# Mutating a nanobody against a PAS domain-containing protein

The target was a PAS domain-containing protein from Gammaproteobacteria.

Target sequence: MSDQFEMAEFHWLMDILQTIDVGLVVLDREYNIKLWNSFMENHSGLRPDQTKNQNLFSLFSEIDEAWFKKKAEAVFLLKTRAFVIHEQRPYLFRFENNHPITGRADYMFQNATIIPLSNLDGSTDHICLIVYDVTRAATNQSDLQKLLSQNSSS

Starting nanobody, numbered sequentially: QVQLQESGGGLVQAGGSLRLSCAASGNIGNIETYGWYRQAPGKERELVASINEYGGPNYADSVKGRFTISRDNAKNTVYLQMNSLKPEDTAVYYCAAAAWEWIGGNPFHEDYDIYWGQGTQVTVSS

Backbone model:
Amino acid sequence: MSDQFEMAEFHWLMDILQTIDVGLVVLDREYNIKLWNSFMENHSGLRPDQTKNQNLFSLFSEIDEAWFKKKAEAVFLLKTRAFVIHEQRPYLFRFENNHPITGRADYMFQNATIIPLSNLDGSTDHICLIVYDVTRAATNQSDLQKLLSQNSSS
Amino acid sequence: QVQLQESGGGLVQAGGSLRLSCAASGNIGNIETYGWYRQAPGKERELVASINEYGGPNYADSVKGRFTISRDNAKNTVYLQMNSLKPEDTAVYYCAAAAWEWIGGNPFHEDYDIYWGQGTQVTVSS
């Protein structure tokens, strides 16, 4: 068997997961963190070794635990993705805005997707939370709407 | 609140077909995902199929190729077409829906919940 090929591909996948420009968090059924990529480290200030096996809600009290669990339960039960959009909830994690040029918000606007992670036997014991920074898109949409309203009134 | 009502169950011979329907009513504009679960006597509930508003369906391995889930958002209805039925498919079939709604006038407040139907019996005879 080509165990060296499998290890090389695993290394590539881990490098991609660390460098991808979205947040990636893997949670078990107790909502303990199993994966925390560089996007999440950079915006939270928490290294992966500080989050590993820690409860998500203990580290991030801004997350509405009851609501999140209902949403995640749907992903576990129905084995299909669930969505969080910034129009419904502006963020899941209250990260500060790291781009002062856009300077219009104190926090990052986020969309998120919760996806089931299937075992080989088809069971689902983990979910992946994908966090998208949509701050520029959200503020640009608001600015455009204000400009269109002002021009219609003029 | 979403209310779900299943229909289309019944008795069918092995190899036959049935089509289940589940009609949603109430605050139904925000249904993200429908699912079909089943429970045979003395067994735990198991997911049969699910479908969200964006993606393709998901199926249990035991029904792949035989069952098809679909949704009609205009009628707020989910369907389960069950072909090549086996006695092992005998169960009560439950419709489920995951849905969200705004709470009051606060755009930061979304309520999200999972709703269940009463179930419909499917019996597949040898």

All structures and changes in binding described here were predicted by computation, not measured.

## CDR1 and CDR3 along the target's helix and loops

The first candidate changed A to L at position 98 and E to G at position 110. It came out far behind the baseline, the starting nanobody, in the prediction. In CDR3, A98 had grazed the target's A74 and L78, while E110 had rested on its Q88. No reliable pose emerged, so crowding by leucine and loosening of the loop by glycine were only possible explanations.

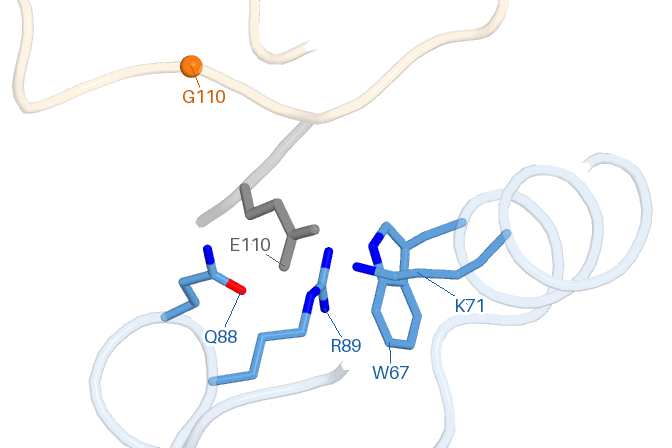
E to G at position 110, overlaid on the baseline pose near W67, K71, Q88 and R89, with the old side chain gray, the new one orange and target residues blue. These views use one predicted model apiece and draw its polar contacts as dashes; the discussion ignores those that don't recur across predictions.

T to K at position 33 came with D to N at position 113, and predicted affinity was much lower. The binder's T33 had lain against target L78 and T80, and D113 had formed a salt bridge with target K70. Asparagine lacks the charge for that bridge, but the complex could not be modelled dependably enough to confirm a cause.

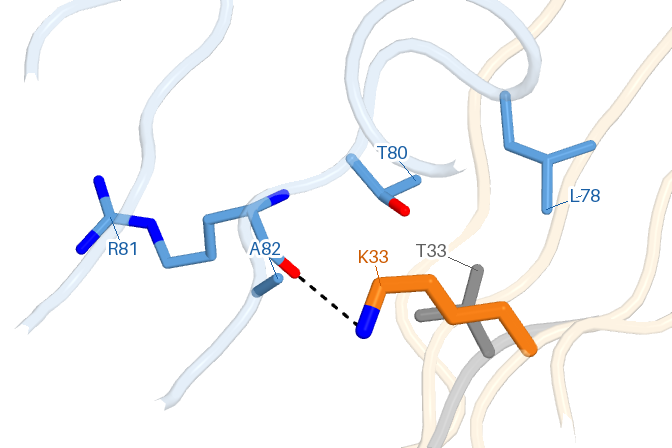
T to K at position 33, beside target L78, T80, R81 and A82.

The calculation strongly disfavored F to L at position 108 combined with D to L at position 113. Binder F108 had only skimmed the target's Q88, R89 and P90. The pose became uncertain, and the common thread with the previous candidate was removal of the acid facing target K70.

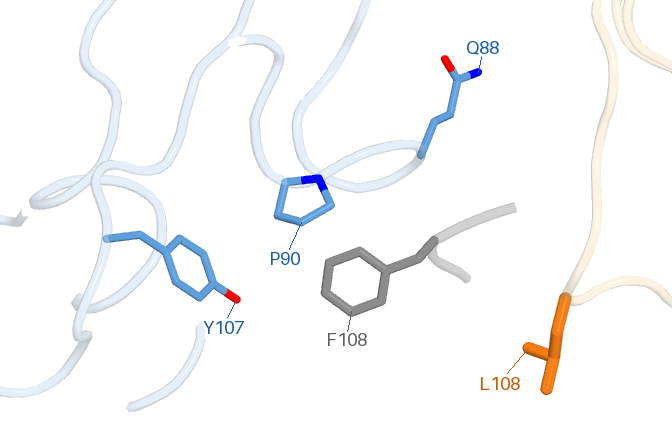
F to L at position 108, overlaid on the baseline pose near target Q88, P90 and Y107.

Next came E to Y at position 32, T to S at position 33, A to V at position 98 and D to A at position 111. This candidate fell far behind in the prediction. Binder E32 had touched target A82 and hydrogen-bonded to the backbone of F83, while D111 had just reached target K70. Two acids were thus removed near a lysine-bearing helix, though without a trustworthy pose no single mutation could be blamed.

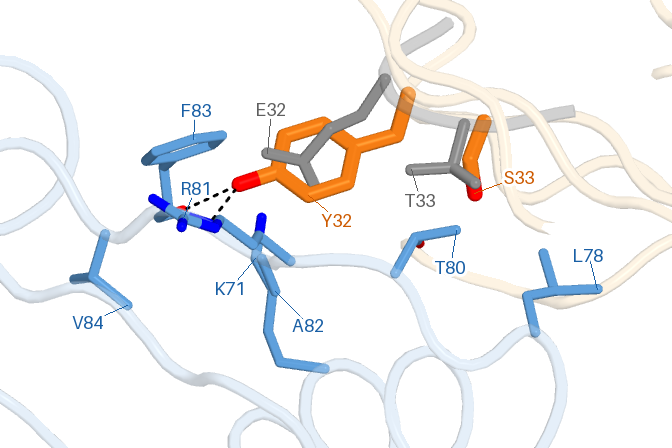
E to Y at position 32 and T to S at position 33, near target K71, L78, T80, A82 and F83.

Predicted affinity was much lower with T to S at position 33, S to T at position 50, F to Y at position 108 and E to M at position 110. In CDR2, S50 had nestled against target L78 and hydrogen-bonded to its backbone. Threonine keeps the hydroxyl but adds a methyl group, which may not have fitted. The binder's placement was too uncertain to tell.

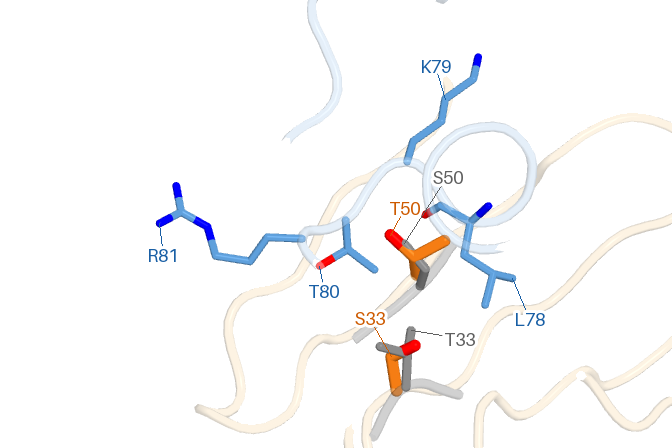
T to S at position 33 and S to T at position 50, overlaid on the baseline pose near target L78, K79, T80 and R81.

Another candidate carried E to K at position 32, T to V at position 33, Y to H at position 54 and D to T at position 113. It was heavily disfavored by the calculation. Binder Y54 had leaned on target F83, and D113 had paired with target K70. No credible pose remained, perhaps because removing acids and adding lysine suited this positively charged surface poorly.

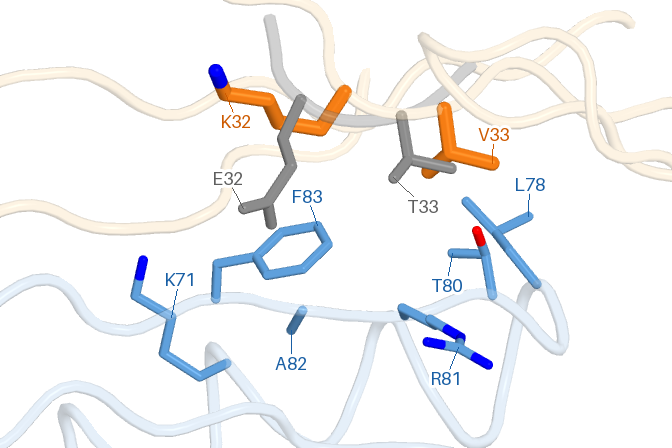
T to V at position 33 and E to K at position 32, near target K71, L78, T80 and F83.

E to R at position 32, T to N at position 33, Y to N at position 54 and Y to F at position 112 together came out far behind in the prediction. In the baseline, Y112 lay across K70, K71 and A74 of the target helix. Phenylalanine keeps that ring, so the charge reversal at 32 and the lost ring at 54 were likelier suspects, although the new contacts could not be established.

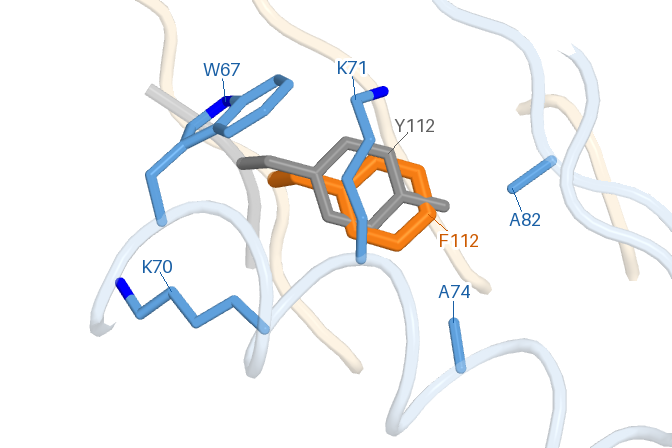
Y to F at position 112, beside target W67, K70, K71 and A74.

With T to I at position 33 and Y to I at position 112, predicted affinity was about the same. Binder I33 met target L78 and T80 as threonine had, and I112 kept K70 and K71 but lost A74. Both positions apparently tolerated an aliphatic side chain. The baseline was kept.

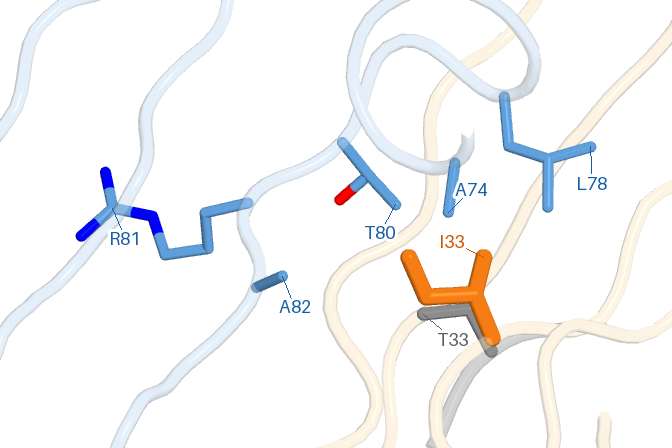
T to I at position 33, near target A74, L78, T80 and A82.

## The CDR3 tip and the surface around CDR2

W to L at position 100 with P to R at position 107 finished roughly level in the prediction. Both original residues had brushed target Q88. Leucine still did, while arginine found no stable partner. Little had been gained or lost at the interface, and the baseline stood.

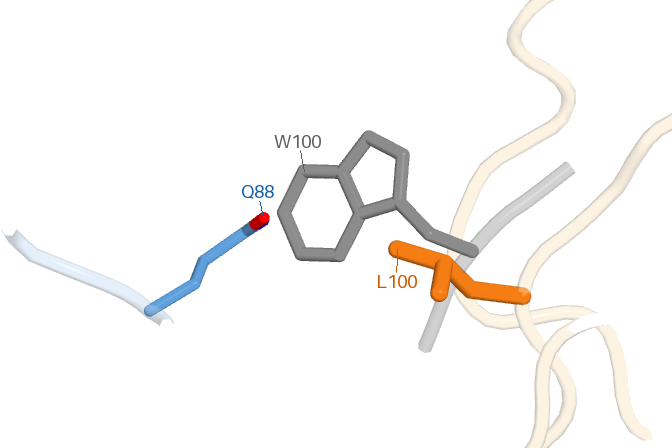
W to L at position 100, near target Q88.

The calculation strongly disfavored G to F at position 35 with N to M at position 58. Binder G35 had been in marginal contact with target L78, and N58 with L78 and K79. A light contact need not mean spare room, and a ring replacing glycine may have clashed, but there was no convincing pose in which to check.

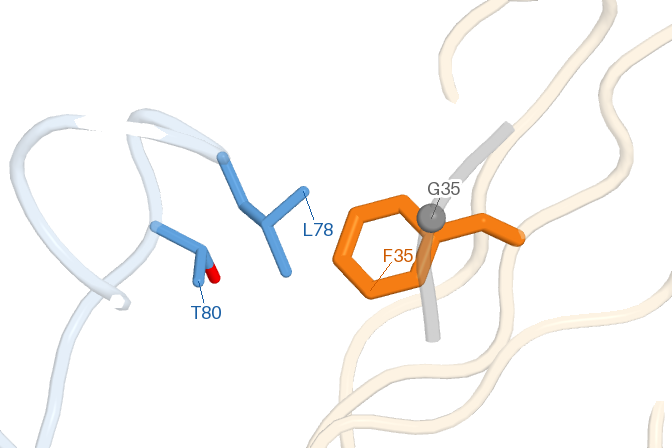
G to F at position 35, near target L78 and T80.

N to D at position 52 was paired with W to Y at position 100, and predicted affinity was higher. Binder N52 had hardly reached target T80 and R81, whereas the similarly sized but charged D52 formed a salt bridge with R81. Y100 exchanged tryptophan's faint contact with Q88 for a hydrogen bond to target K71. Either new interaction could have helped, and both mutations were carried forward. In this new baseline, the binder's E32 also formed a salt bridge with K71, T33 hydrogen-bonded to T80, and E110 had no steady partner.

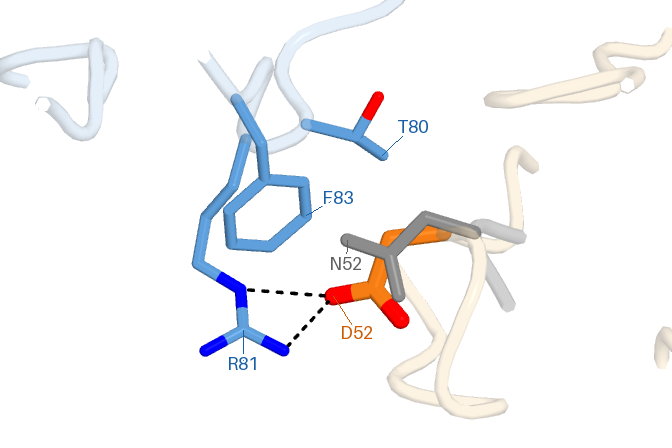
N to D at position 52, beside target T80, R81 and F83.

## The helix face and the neighboring strand

N to H at position 30 with Y to F at position 112 left predicted affinity essentially unchanged. Neither residue at 30 engaged the target consistently. Binder F112 covered target K70, K71 and A74 as tyrosine had, suggesting that the hydroxyl was dispensable, although E32 lost its contacts with target A82 and F83. Neither mutation was adopted.

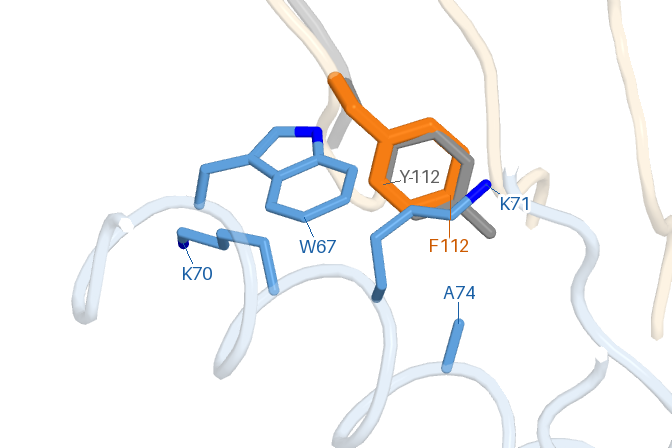
Y to F at position 112, against target W67, K70, K71 and A74.

E to D at position 110, again with Y to F at position 112, was neither favored nor disfavored by the calculation. The shorter acid gained a salt bridge with target R89, and F112 kept its place on the helix, while binder E32 again let go of target A82 and F83. A new salt bridge was evidently no guarantee of a net gain, and the baseline stayed.

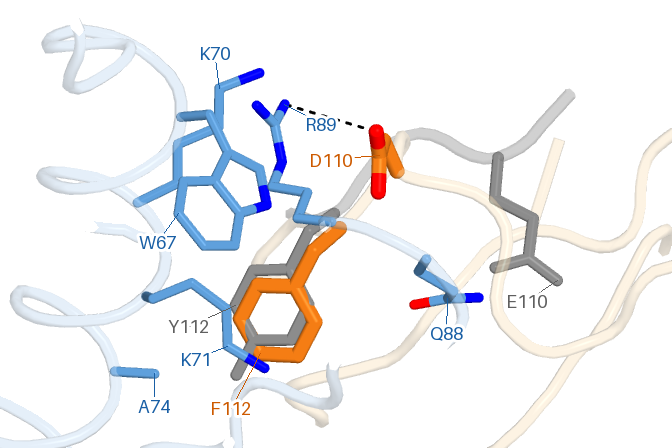
Y to F at position 112 and E to D at position 110, near target K70, K71, A74, Q88 and R89.

The next candidate combined T to R at position 33, S to I at position 50, I to T at position 51 and Y to W at position 112. It came out far behind in the prediction, and the binder shifted. R33 hydrogen-bonded to the backbone of target L78 and K79, I50 lost serine's hydrogen bond to L78, and T51 lost a faint contact with T80. W112 left target K70, bonded to K71 through the backbone, and lay over A74, T80, R81 and A82.

Elsewhere, binder A96 reached target L78, E110 bonded to Q88, and D111 replaced E32 as the partner of K71. E32 also lost the target strand. The bulkier side chains may have forced a poorer fit despite the new contacts.

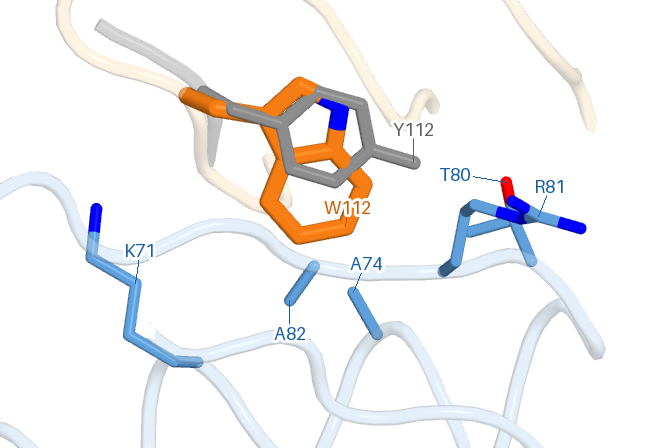
Y to W at position 112, with the baseline binder overlaid on the new pose, near target K71, A74, T80, R81 and A82.

Predicted affinity dropped sharply with N to S at position 58, E to Q at position 110, Y to V at position 112 and I to R at position 114. Binder I114 had sat against target E73, A74 and L77, next to Y112. Shrinking one residue and charging the other plausibly spoiled their nonpolar contact with the helix, though no dependable pose was found.

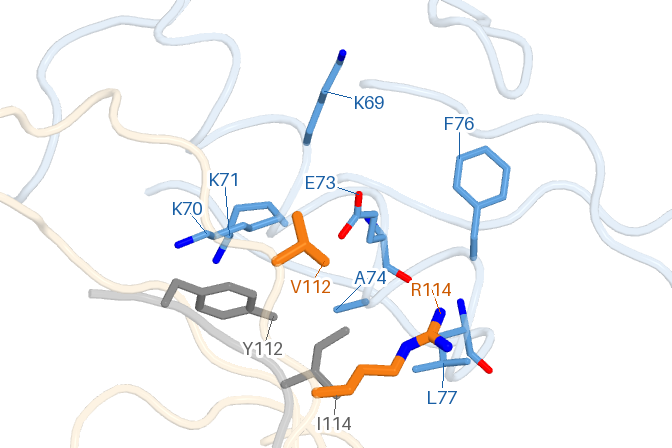
Y to V at position 112 and I to R at position 114, overlaid on the baseline pose near target K70, K71, E73, A74 and L77.

E to Y at position 32 with S to F at position 50 was strongly disfavored by the calculation. Tyrosine could not keep the salt bridge to target K71, and phenylalanine could not supply serine's hydroxyl to target L78. Either loss might explain why the binder could no longer be placed reliably.

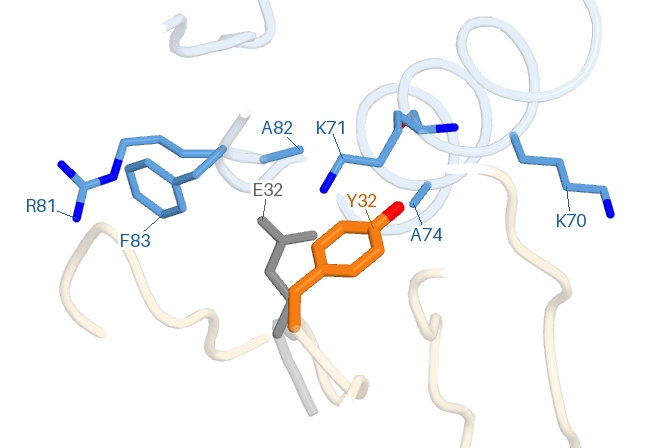
E to Y at position 32, overlaid on the baseline pose near target K71, A82 and F83.

A candidate with T to N at position 33, D to Y at position 52, Y to I at position 112 and I to A at position 114 trailed far behind in the prediction. Its pose was unresolved. Isoleucine at 112 had been tolerated earlier, so suspicion fell more on losing the bridge to target R81, trimming the side chain facing target L77, or placing asparagine at 33.

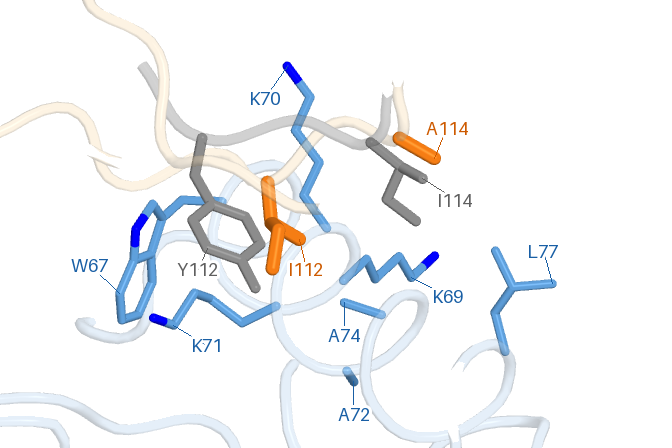
Y to I at position 112 and I to A at position 114, overlaid on the baseline pose near target K70, K71, A74 and L77.

T to A at position 33, Y to L at position 54, I to G at position 103 and Y to F at position 112 together came out ahead in the prediction. Binder A33 still touched target T80 but gave up the hydrogen bond to it and the contact with L78, while D52 now also rested on T80. L54 stayed on target F83, F112 stayed on the helix, and position 103 remained without a steady partner. E32 again lost target A82 and F83. Smaller side chains may have allowed a closer fit, but the contacts did not clearly explain the gain. All four mutations were kept.

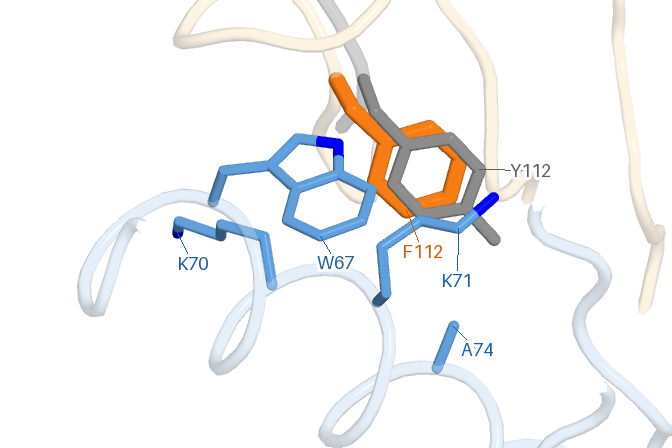
Y to F at position 112, beside target W67, K70, K71 and A74.

## The interface as a whole

That candidate was the best overall, with a confidently modelled interface and higher predicted affinity than the starting nanobody. Its mutated residues were A33, D52, L54, Y100, G103 and F112.

Final sequence: QVQLQESGGGLVQAGGSLRLSCAASGNIGNIEAYGWYRQAPGKERELVASIDELGGPNYADSVKGRFTISRDNAKNTVYLQMNSLKPEDTAVYYCAAAAYEWGGGNPFHEDFDIYWGQGTQVTVSS

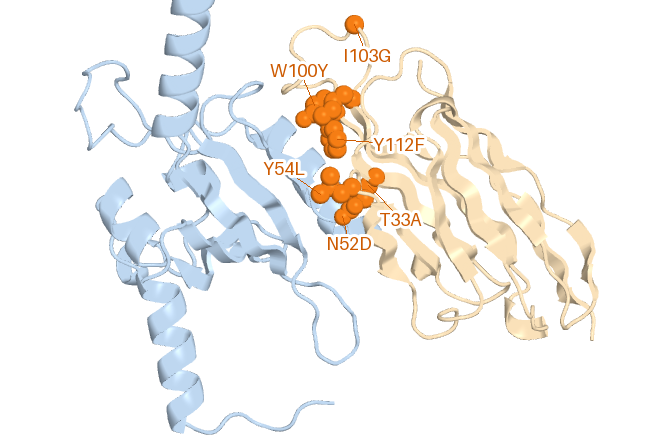
The final complex, with the target pale blue, the binder pale orange and side chains that differ from the start as orange spheres.

The predictions favored a nonpolar center ringed by partners for the target's basic residues, although no mutation was tested alone. Binder F112 and I114 covered the helix around target A74, while framework Y37, L47 and W116 enclosed target L77 and L78. Y37 and the small S50 hydrogen-bonded to the backbone there. Around this center, acids at binder positions 32, 52 and 113 paired with target K71, R81 and K70, respectively. Binder Y100 also bonded to K71, and F108 and H109 engaged target R89, with H109 reaching D64 too.

The calculation accepted alanine, threonine or isoleucine at binder position 33, tyrosine or leucine at 54, and tyrosine, phenylalanine or isoleucine at 112. It disfavored every candidate that replaced E32, S50, D52, D113 or I114, enlarged G35 or A98, or put a basic residue at 33. The predictions therefore favored keeping the acids and the nonpolar cover on the helix, and avoiding added bulk or positive charge near target L78.